# Designing a minibinder against a nuclear transport factor 2 family protein

The target is a bacterial protein of the nuclear transport factor 2 family, or possibly one domain of it.

Target sequence: MRPTVETLIKQAYTAFNNRDIDAVLMLMTPDVHWPNGWEGGYVEGHDDVRAYWTRQWKELDPYVQPISIHQREDEKIVVNVRQQVKDKHGKPLFNGMVKHIYTIESGLIKSMEIEY

Starting binder sequence: SAEKVIRNLRQSLRNHEKMMKRIKKEMEEAEGDDEALDMLKPQADFVLKIYNRQKKRLERALEAEQ

Every structure and binding outcome here is a computational prediction, and none comes from an experiment.

## Step 1: Ser12Asp/Arg57Leu

In the binder's first helix, Ser12 rests on target Gly40 and hydrogen-bonds to the Gly41 backbone. In its second, Arg57 bonds to the backbone of target Glu39 and Gly40. Is it true that Ser12Asp/Arg57Leu binds about as well as the starting design?

No, it is predicted to bind far worse, with no reliable placement on the target. Aspartate may be repelled by backbone carbonyls, and leucine cannot replace arginine's hydrogen bonds. Either could be responsible.

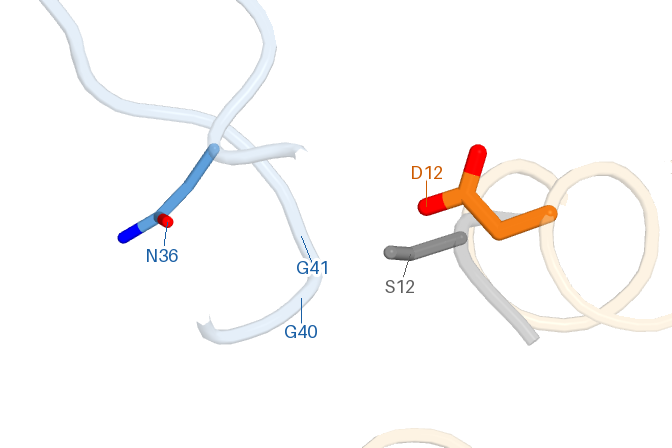
Ser12Asp beside target Asn36, Gly40 and Gly41, with the old side chain gray, the new one orange and target residues blue. These views use one predicted model apiece and draw its polar contacts as dashes; some don't hold up in repeat predictions, and the text doesn't count them.

## Step 2: Ile50Ala/Arg53Trp

The binder's Ile50 and Arg53, a turn apart on helix 2, both lie against target Trp38. Would Ile50Ala/Arg53Trp help or hurt?

It is predicted to hurt badly, leaving the binding arrangement uncertain. Alanine probably covers too little of the target's ring, while the added tryptophan may crowd it.

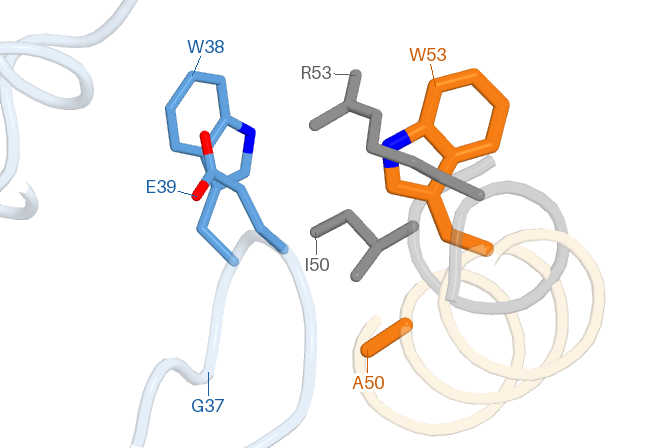
Ile50Ala/Arg53Trp near target Gly37, Trp38 and Glu39.

## Step 3: Phe46Tyr

Phe46, on binder helix 2, sits among target Leu60, Leu93 and Phe94. After Phe46Tyr, does the binder hold the target more or less avidly?

Less avidly, the prediction suggests, and no dependable complex emerges. The added hydroxyl may be hard to accommodate in this greasy patch, at least with the present neighbours.

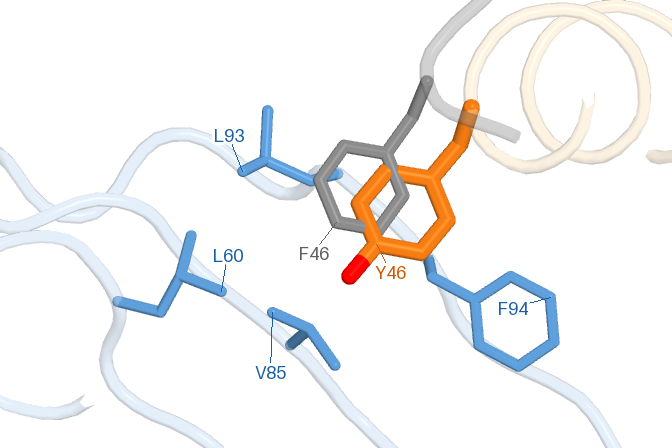
Phe46Tyr among target Leu60, Val85, Leu93 and Phe94.

## Step 4: Ile50Arg/Arg53Gln

The binder's Ile50 and Arg53 still share target Trp38. Does Ile50Arg/Arg53Gln reduce binding?

Yes, predicted binding drops sharply, and the binder has no settled position. This step and step 2 both remove Ile50, hinting that Trp38 needs a substantial hydrophobic partner, though both also change position 53.

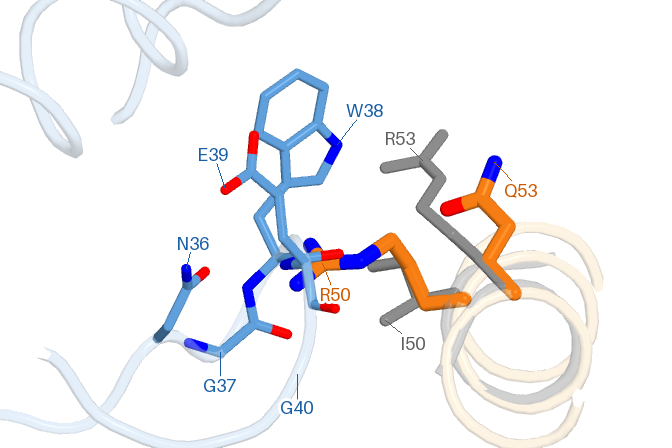
Ile50Arg/Arg53Gln laid onto the earlier design's pose, beside target Asn36 through Gly40.

## Step 5: Gln43Asn

Gln43, on binder helix 2, touches target Phe94 and hydrogen-bonds to the Asn95 backbone. Does Gln43Asn favour or disfavour binding?

It strongly favours predicted binding and becomes the running best. Asn43 keeps both contacts, and the binder's Phe46 now also reaches target Val85. An amide one carbon shorter probably draws the helix closer to the hydrophobic patch.

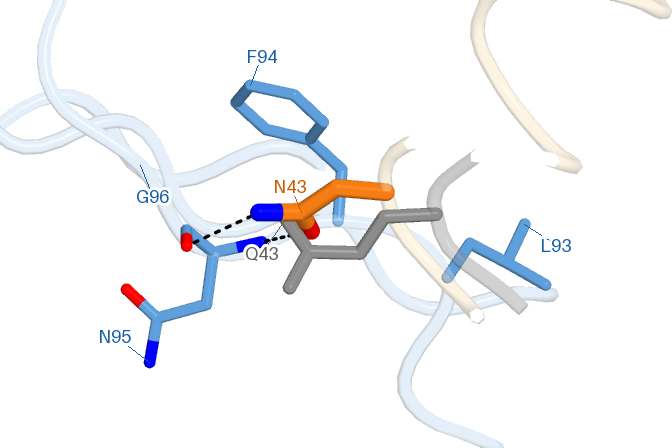
Gln43Asn beside target Leu93, Phe94, Asn95 and Gly96.

## Step 6: Asn15Gln

Asn15, on binder helix 1, hydrogen-bonds to target Glu113 and leans on Tyr116. True or false: Asn15Gln and the running best bind about equally?

True, as modelled, so Asn15 stays. Gln15 keeps the Tyr116 contact but loses the bond. The binder's Gln11 now bonds to target Glu113 and Tyr42, which may compensate.

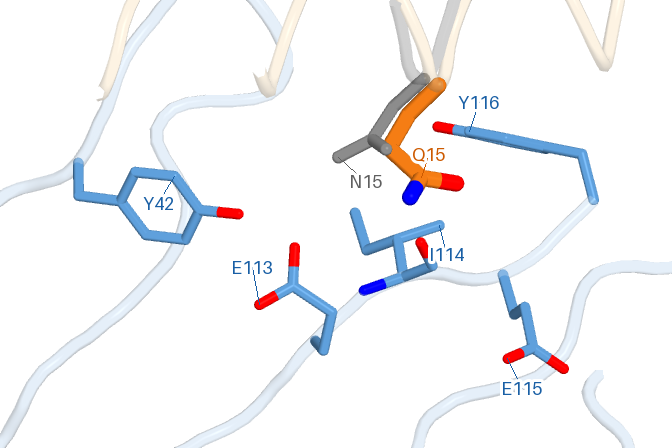
Asn15Gln near target Tyr42, Glu113 and Tyr116.

## Step 7: Asn8Tyr/Phe46Ile

Asn8, on binder helix 1, meets target Tyr42, while binder Phe46 contacts Trp38, Leu60, Val85, Leu93 and Phe94. Would Asn8Tyr/Phe46Ile help or hurt?

It hurts greatly in the prediction, which finds no convincing fit. Isoleucine probably cannot span the patch as a ring does, although a bulky Tyr8 could also interfere.

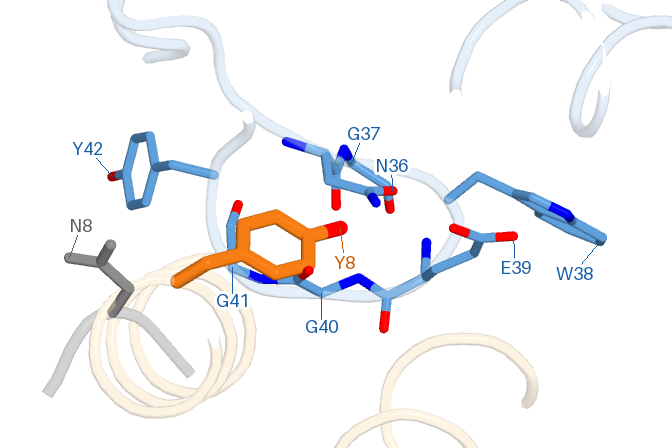
Asn8Tyr, with the variant laid onto the earlier design's pose, beside target Asn36 through Tyr42.

## Step 8: Arg22Phe/Arg57His

Arg22, on binder helix 1, bonds to the target's Met97 backbone and touches Tyr116. Binder Arg57 bonds to the Glu39 and Gly40 backbone. After Arg22Phe/Arg57His, is binding more or less avid?

Apparently neither: predicted binding is about level, and both arginines stay. Phe22 keeps only the Tyr116 contact and His57 only the Glu39 bond. Histidine can still donate a hydrogen bond, which may be enough here.

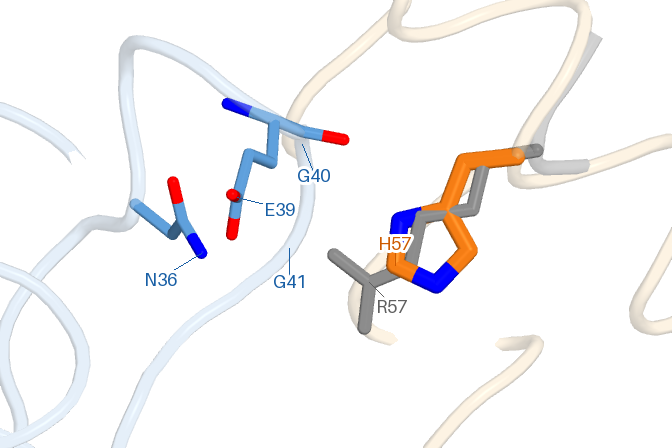
Arg57His beside target Asn36, Glu39, Gly40 and Gly41.

## Step 9: Arg53Gln

The binder's Arg53 lies against target Trp38. Does Arg53Gln alone reduce binding?

No, predicted binding holds, and the running best is unchanged. Gln53 only grazes Trp38, so that contact seems dispensable. This points to Ile50Arg as the likelier cause of the loss in step 4.

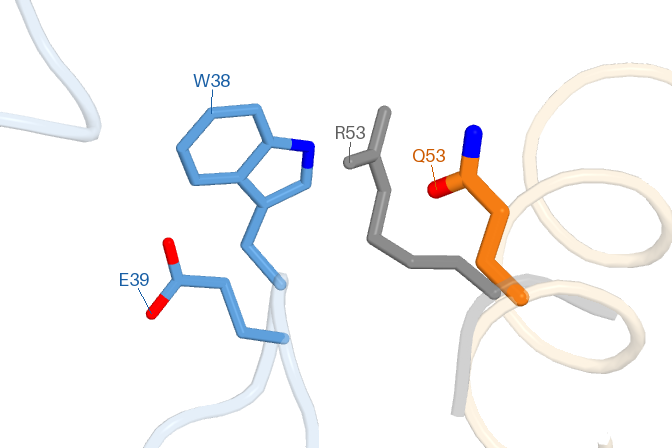
Arg53Gln near target Trp38 and Glu39.

## Step 10: His16Arg/Phe46Tyr

His16, on binder helix 1, touches target Gly37, and binder Phe46 occupies the hydrophobic patch around Phe94. Does His16Arg/Phe46Tyr favour or disfavour binding?

It favours predicted binding, and both mutations join the running best. Arg16 bonds to the target's Gly37 backbone and to Tyr116, which it also lies against. Tyr46 contacts Val85, Leu93 and Phe94. The binder's Arg53 gains a salt bridge to target Glu59, and its Gln54 a bond to the Trp38 backbone.

Tyrosine fared worse in step 3, so its effect seems to depend on context, perhaps Asn43 or the change at position 16. Neither mutation can be credited alone.

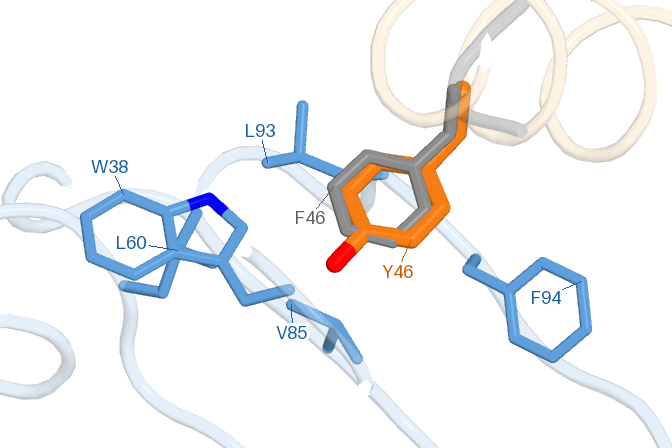
Phe46Tyr among target Trp38, Leu60, Val85, Leu93 and Phe94.

## Step 11: Ser12Leu/Ile23Trp

On binder helix 1, Ser12 meets target Gly40 and bonds to Gly41, while Ile23 has no lasting target contact. Is it true that Ser12Leu/Ile23Trp binds about as well as the running best?

No, it is predicted to bind far worse. Leu12 touches target Pro35, Gly41 and Tyr42, and Trp23 reaches Phe94 and Gly96. However, the Gly41 bond goes, as do the salt bridge and Trp38 bond gained in step 10. The added bulk may push the helices out of position.

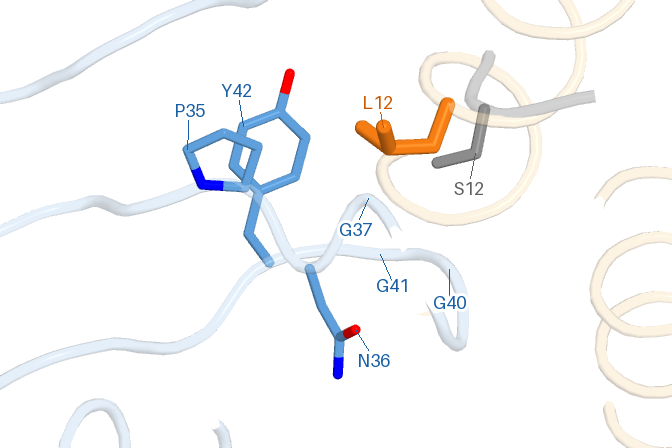
Ser12Leu near target Pro35, Gly40, Gly41 and Tyr42.

## Step 12: Ser12Leu/Val47Phe

The binder's Ser12 sits against target Gly40 and Gly41, and Val47, on helix 2, touches target Phe94. Would Ser12Leu/Val47Phe help or hurt?

It is expected to hurt severely, and no trustworthy complex forms. All three variants replacing Ser12 fare much worse, suggesting that only a small residue fits against these glycines. Each carries a second mutation, though, and Phe47 may itself crowd Phe94.

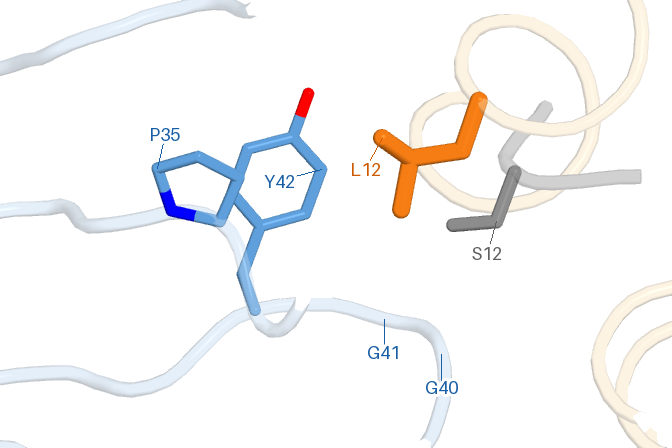
Ser12Leu beside target Pro35, Gly40, Gly41 and Tyr42.

## Step 13: Gln54Ile

Gln54, on binder helix 2, bonds to the backbone of target Gly37 and Trp38 and rests on Glu39 and Gly40. After Gln54Ile, is binding more or less avid?

It looks unchanged in the prediction, so Gln54 stays. Ile54 loses both bonds but keeps the packing, suggesting that fit matters more here than hydrogen bonding.

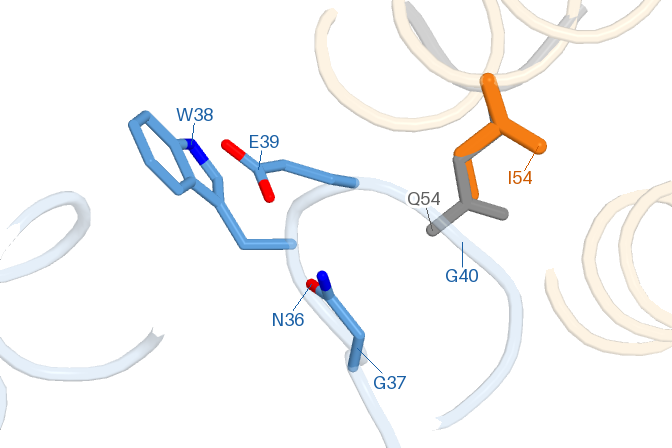
Gln54Ile beside target Asn36 through Gly40.

## Step 14: Arg53Met/Gln54Glu

The binder's Arg53 touches target Trp38 and Glu39 and pairs with Glu59, while Gln54 lies along Gly37 through Gly40. Does Arg53Met/Gln54Glu reduce binding?

Yes, predicted binding falls. Met53 loses the salt bridge and only brushes the target, and Glu54 keeps just the Gly40 contact. Neutral replacements were tolerated at each position, so a new negative charge near target Glu39 is a plausible cause.

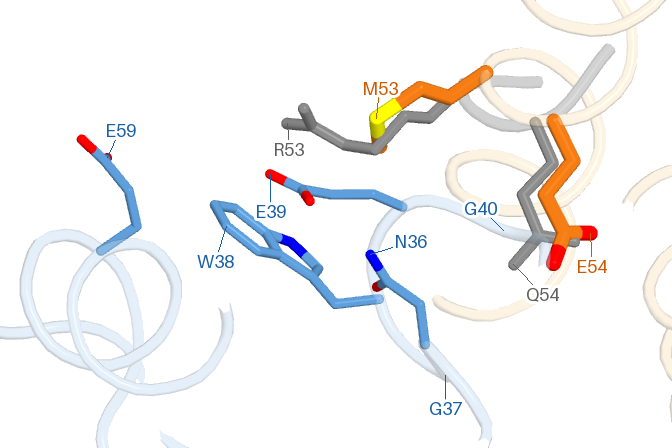
Arg53Met/Gln54Glu near target Trp38, Glu39, Gly40 and Glu59.

## Step 15: Arg16Glu

The binder's Arg16 bonds to both Gly37 and Tyr116 on the target. Does Arg16Glu favour or disfavour binding?

It does neither in the prediction, and Arg16 stays. Glu16 hardly reaches either residue, and the binder's Arg53 loses its salt bridge. These interactions apparently contribute less than their appearance suggests.

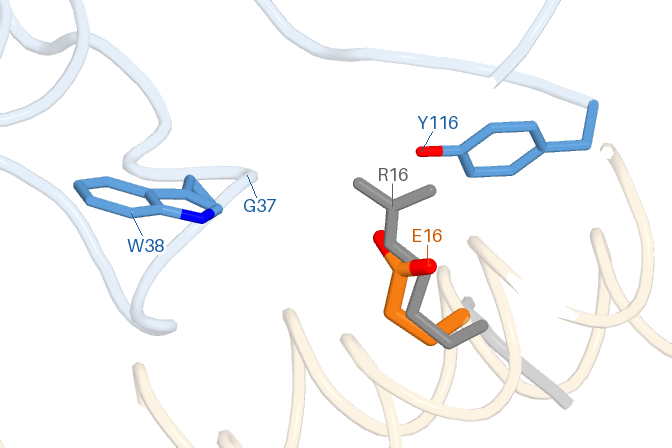
Arg16Glu near target Gly37, Trp38 and Tyr116.

## Step 16: Arg16Ala

Arg16 of the binder again bridges target Gly37 and Tyr116. True or false: Arg16Ala and the running best bind about equally?

True, as computed, and the mutation is not kept. Ala16 makes no lasting target contact, while binder Asn15 regains its bond to target Glu113. The gain in step 10 therefore probably does not depend on arginine's own bonds.

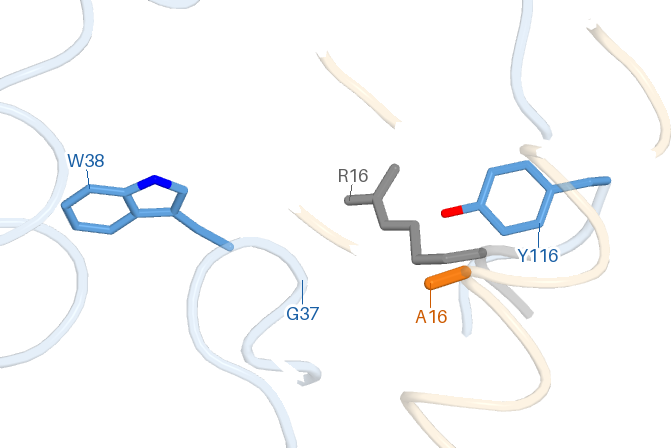
Arg16Ala near target Gly37, Trp38 and Tyr116.

## Step 17: Arg16Met/Gln54Arg

The binder's Arg16 and Gln54 both bond to target Gly37, with Arg16 also meeting Tyr116 and Gln54 following the chain to Gly40. Would Arg16Met/Gln54Arg help or hurt?

It is predicted to hurt substantially. Met16 only skims Tyr116. Arg54 keeps the Gly37 bond and Gly40 contact, but binder Ser12 loses its hold on Gly40 and Gly41. Since position 16 has proved tolerant, the likelier cause is a long Arg54 prying the binder away.

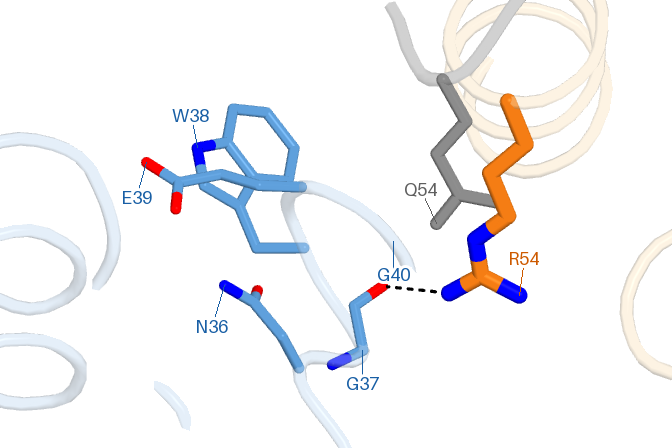
Gln54Arg beside target Asn36 through Gly40.

## Step 18: Gln11Glu

Gln11, on binder helix 1, has no persistent target contact in the running best. After Gln11Glu, is binding more or less avid?

Neither, according to the prediction, so Gln11 stays. Glu11 comes close to the like-charged target Glu113, but water may screen the repulsion at this edge of the interface.

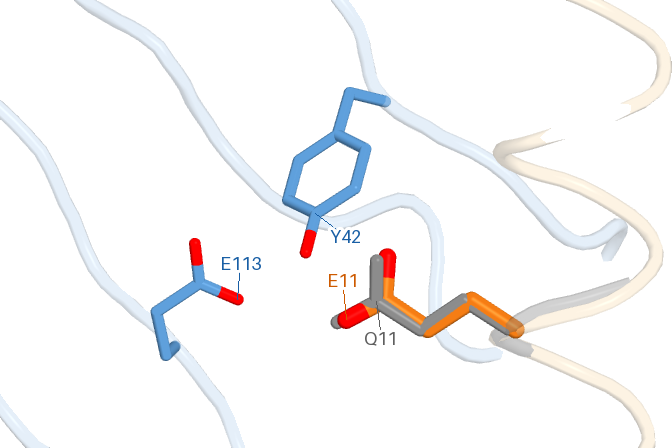
Gln11Glu near target Tyr42 and Glu113.

## Step 19: Met19Gln/Pro42Thr

Met19, on binder helix 1, touches target Phe94 and Tyr116. Pro42, on helix 2, only grazes target Leu93. Does Met19Gln/Pro42Thr reduce binding?

No, predicted binding increases, and both mutations are kept. Gln19 retains only Tyr116, while Thr42 settles against Leu93 and binder Met39 reaches target Asn95. Removing proline may let helix 2 lie closer, although the two mutations are not tried separately.

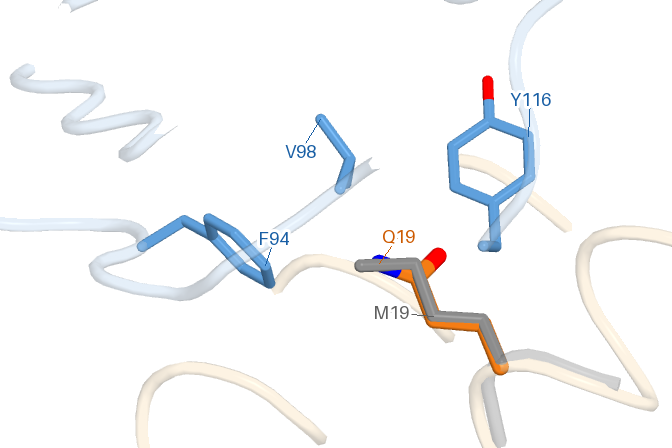
Met19Gln near target Phe94, Val98 and Tyr116.

## What this target wants from a binder

The best design carries His16Arg/Met19Gln/Pro42Thr/Gln43Asn/Phe46Tyr. It has a confidently modelled interface and is predicted to bind far better than the starting design.

Final binder sequence: SAEKVIRNLRQSLRNREKQMKRIKKEMEEAEGDDEALDMLKTNADYVLKIYNRQKKRLERALEAEQ

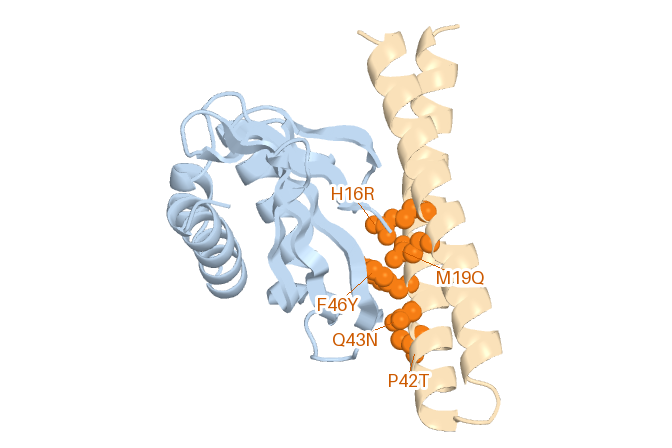
The final complex, with the target pale blue, the binder pale orange and side chains that differ from the start as orange spheres.

The predictions favour a helix 2 that fits closely over the target's hydrophobic surface. The clearest gain comes from a short amide at binder position 43, bonding to the target's Asn95 backbone. They also favour an aromatic ring at 46 against target Leu60, Val85, Leu93 and Phe94, with tyrosine faring well only in the later context. A hydrophobic isoleucine at 50 appears to suit target Trp38, and binder Thr42 and Val47 complete the packing on Leu93 and Phe94.

Along the target's Gly37 to Gly41 backbone, the predictions favour a small serine at binder position 12, a medium-sized neutral residue at 54 and a hydrogen-bond donor at 57. Binder positions 11, 15, 16, 22 and 53 tolerate some change.

They disfavour bulk or negative charge at 12, either charge at 54, a tiny or charged residue at 50, and loss of the ring at 46. Those warnings all rest on paired mutations, so they are less certain than the case for Asn43.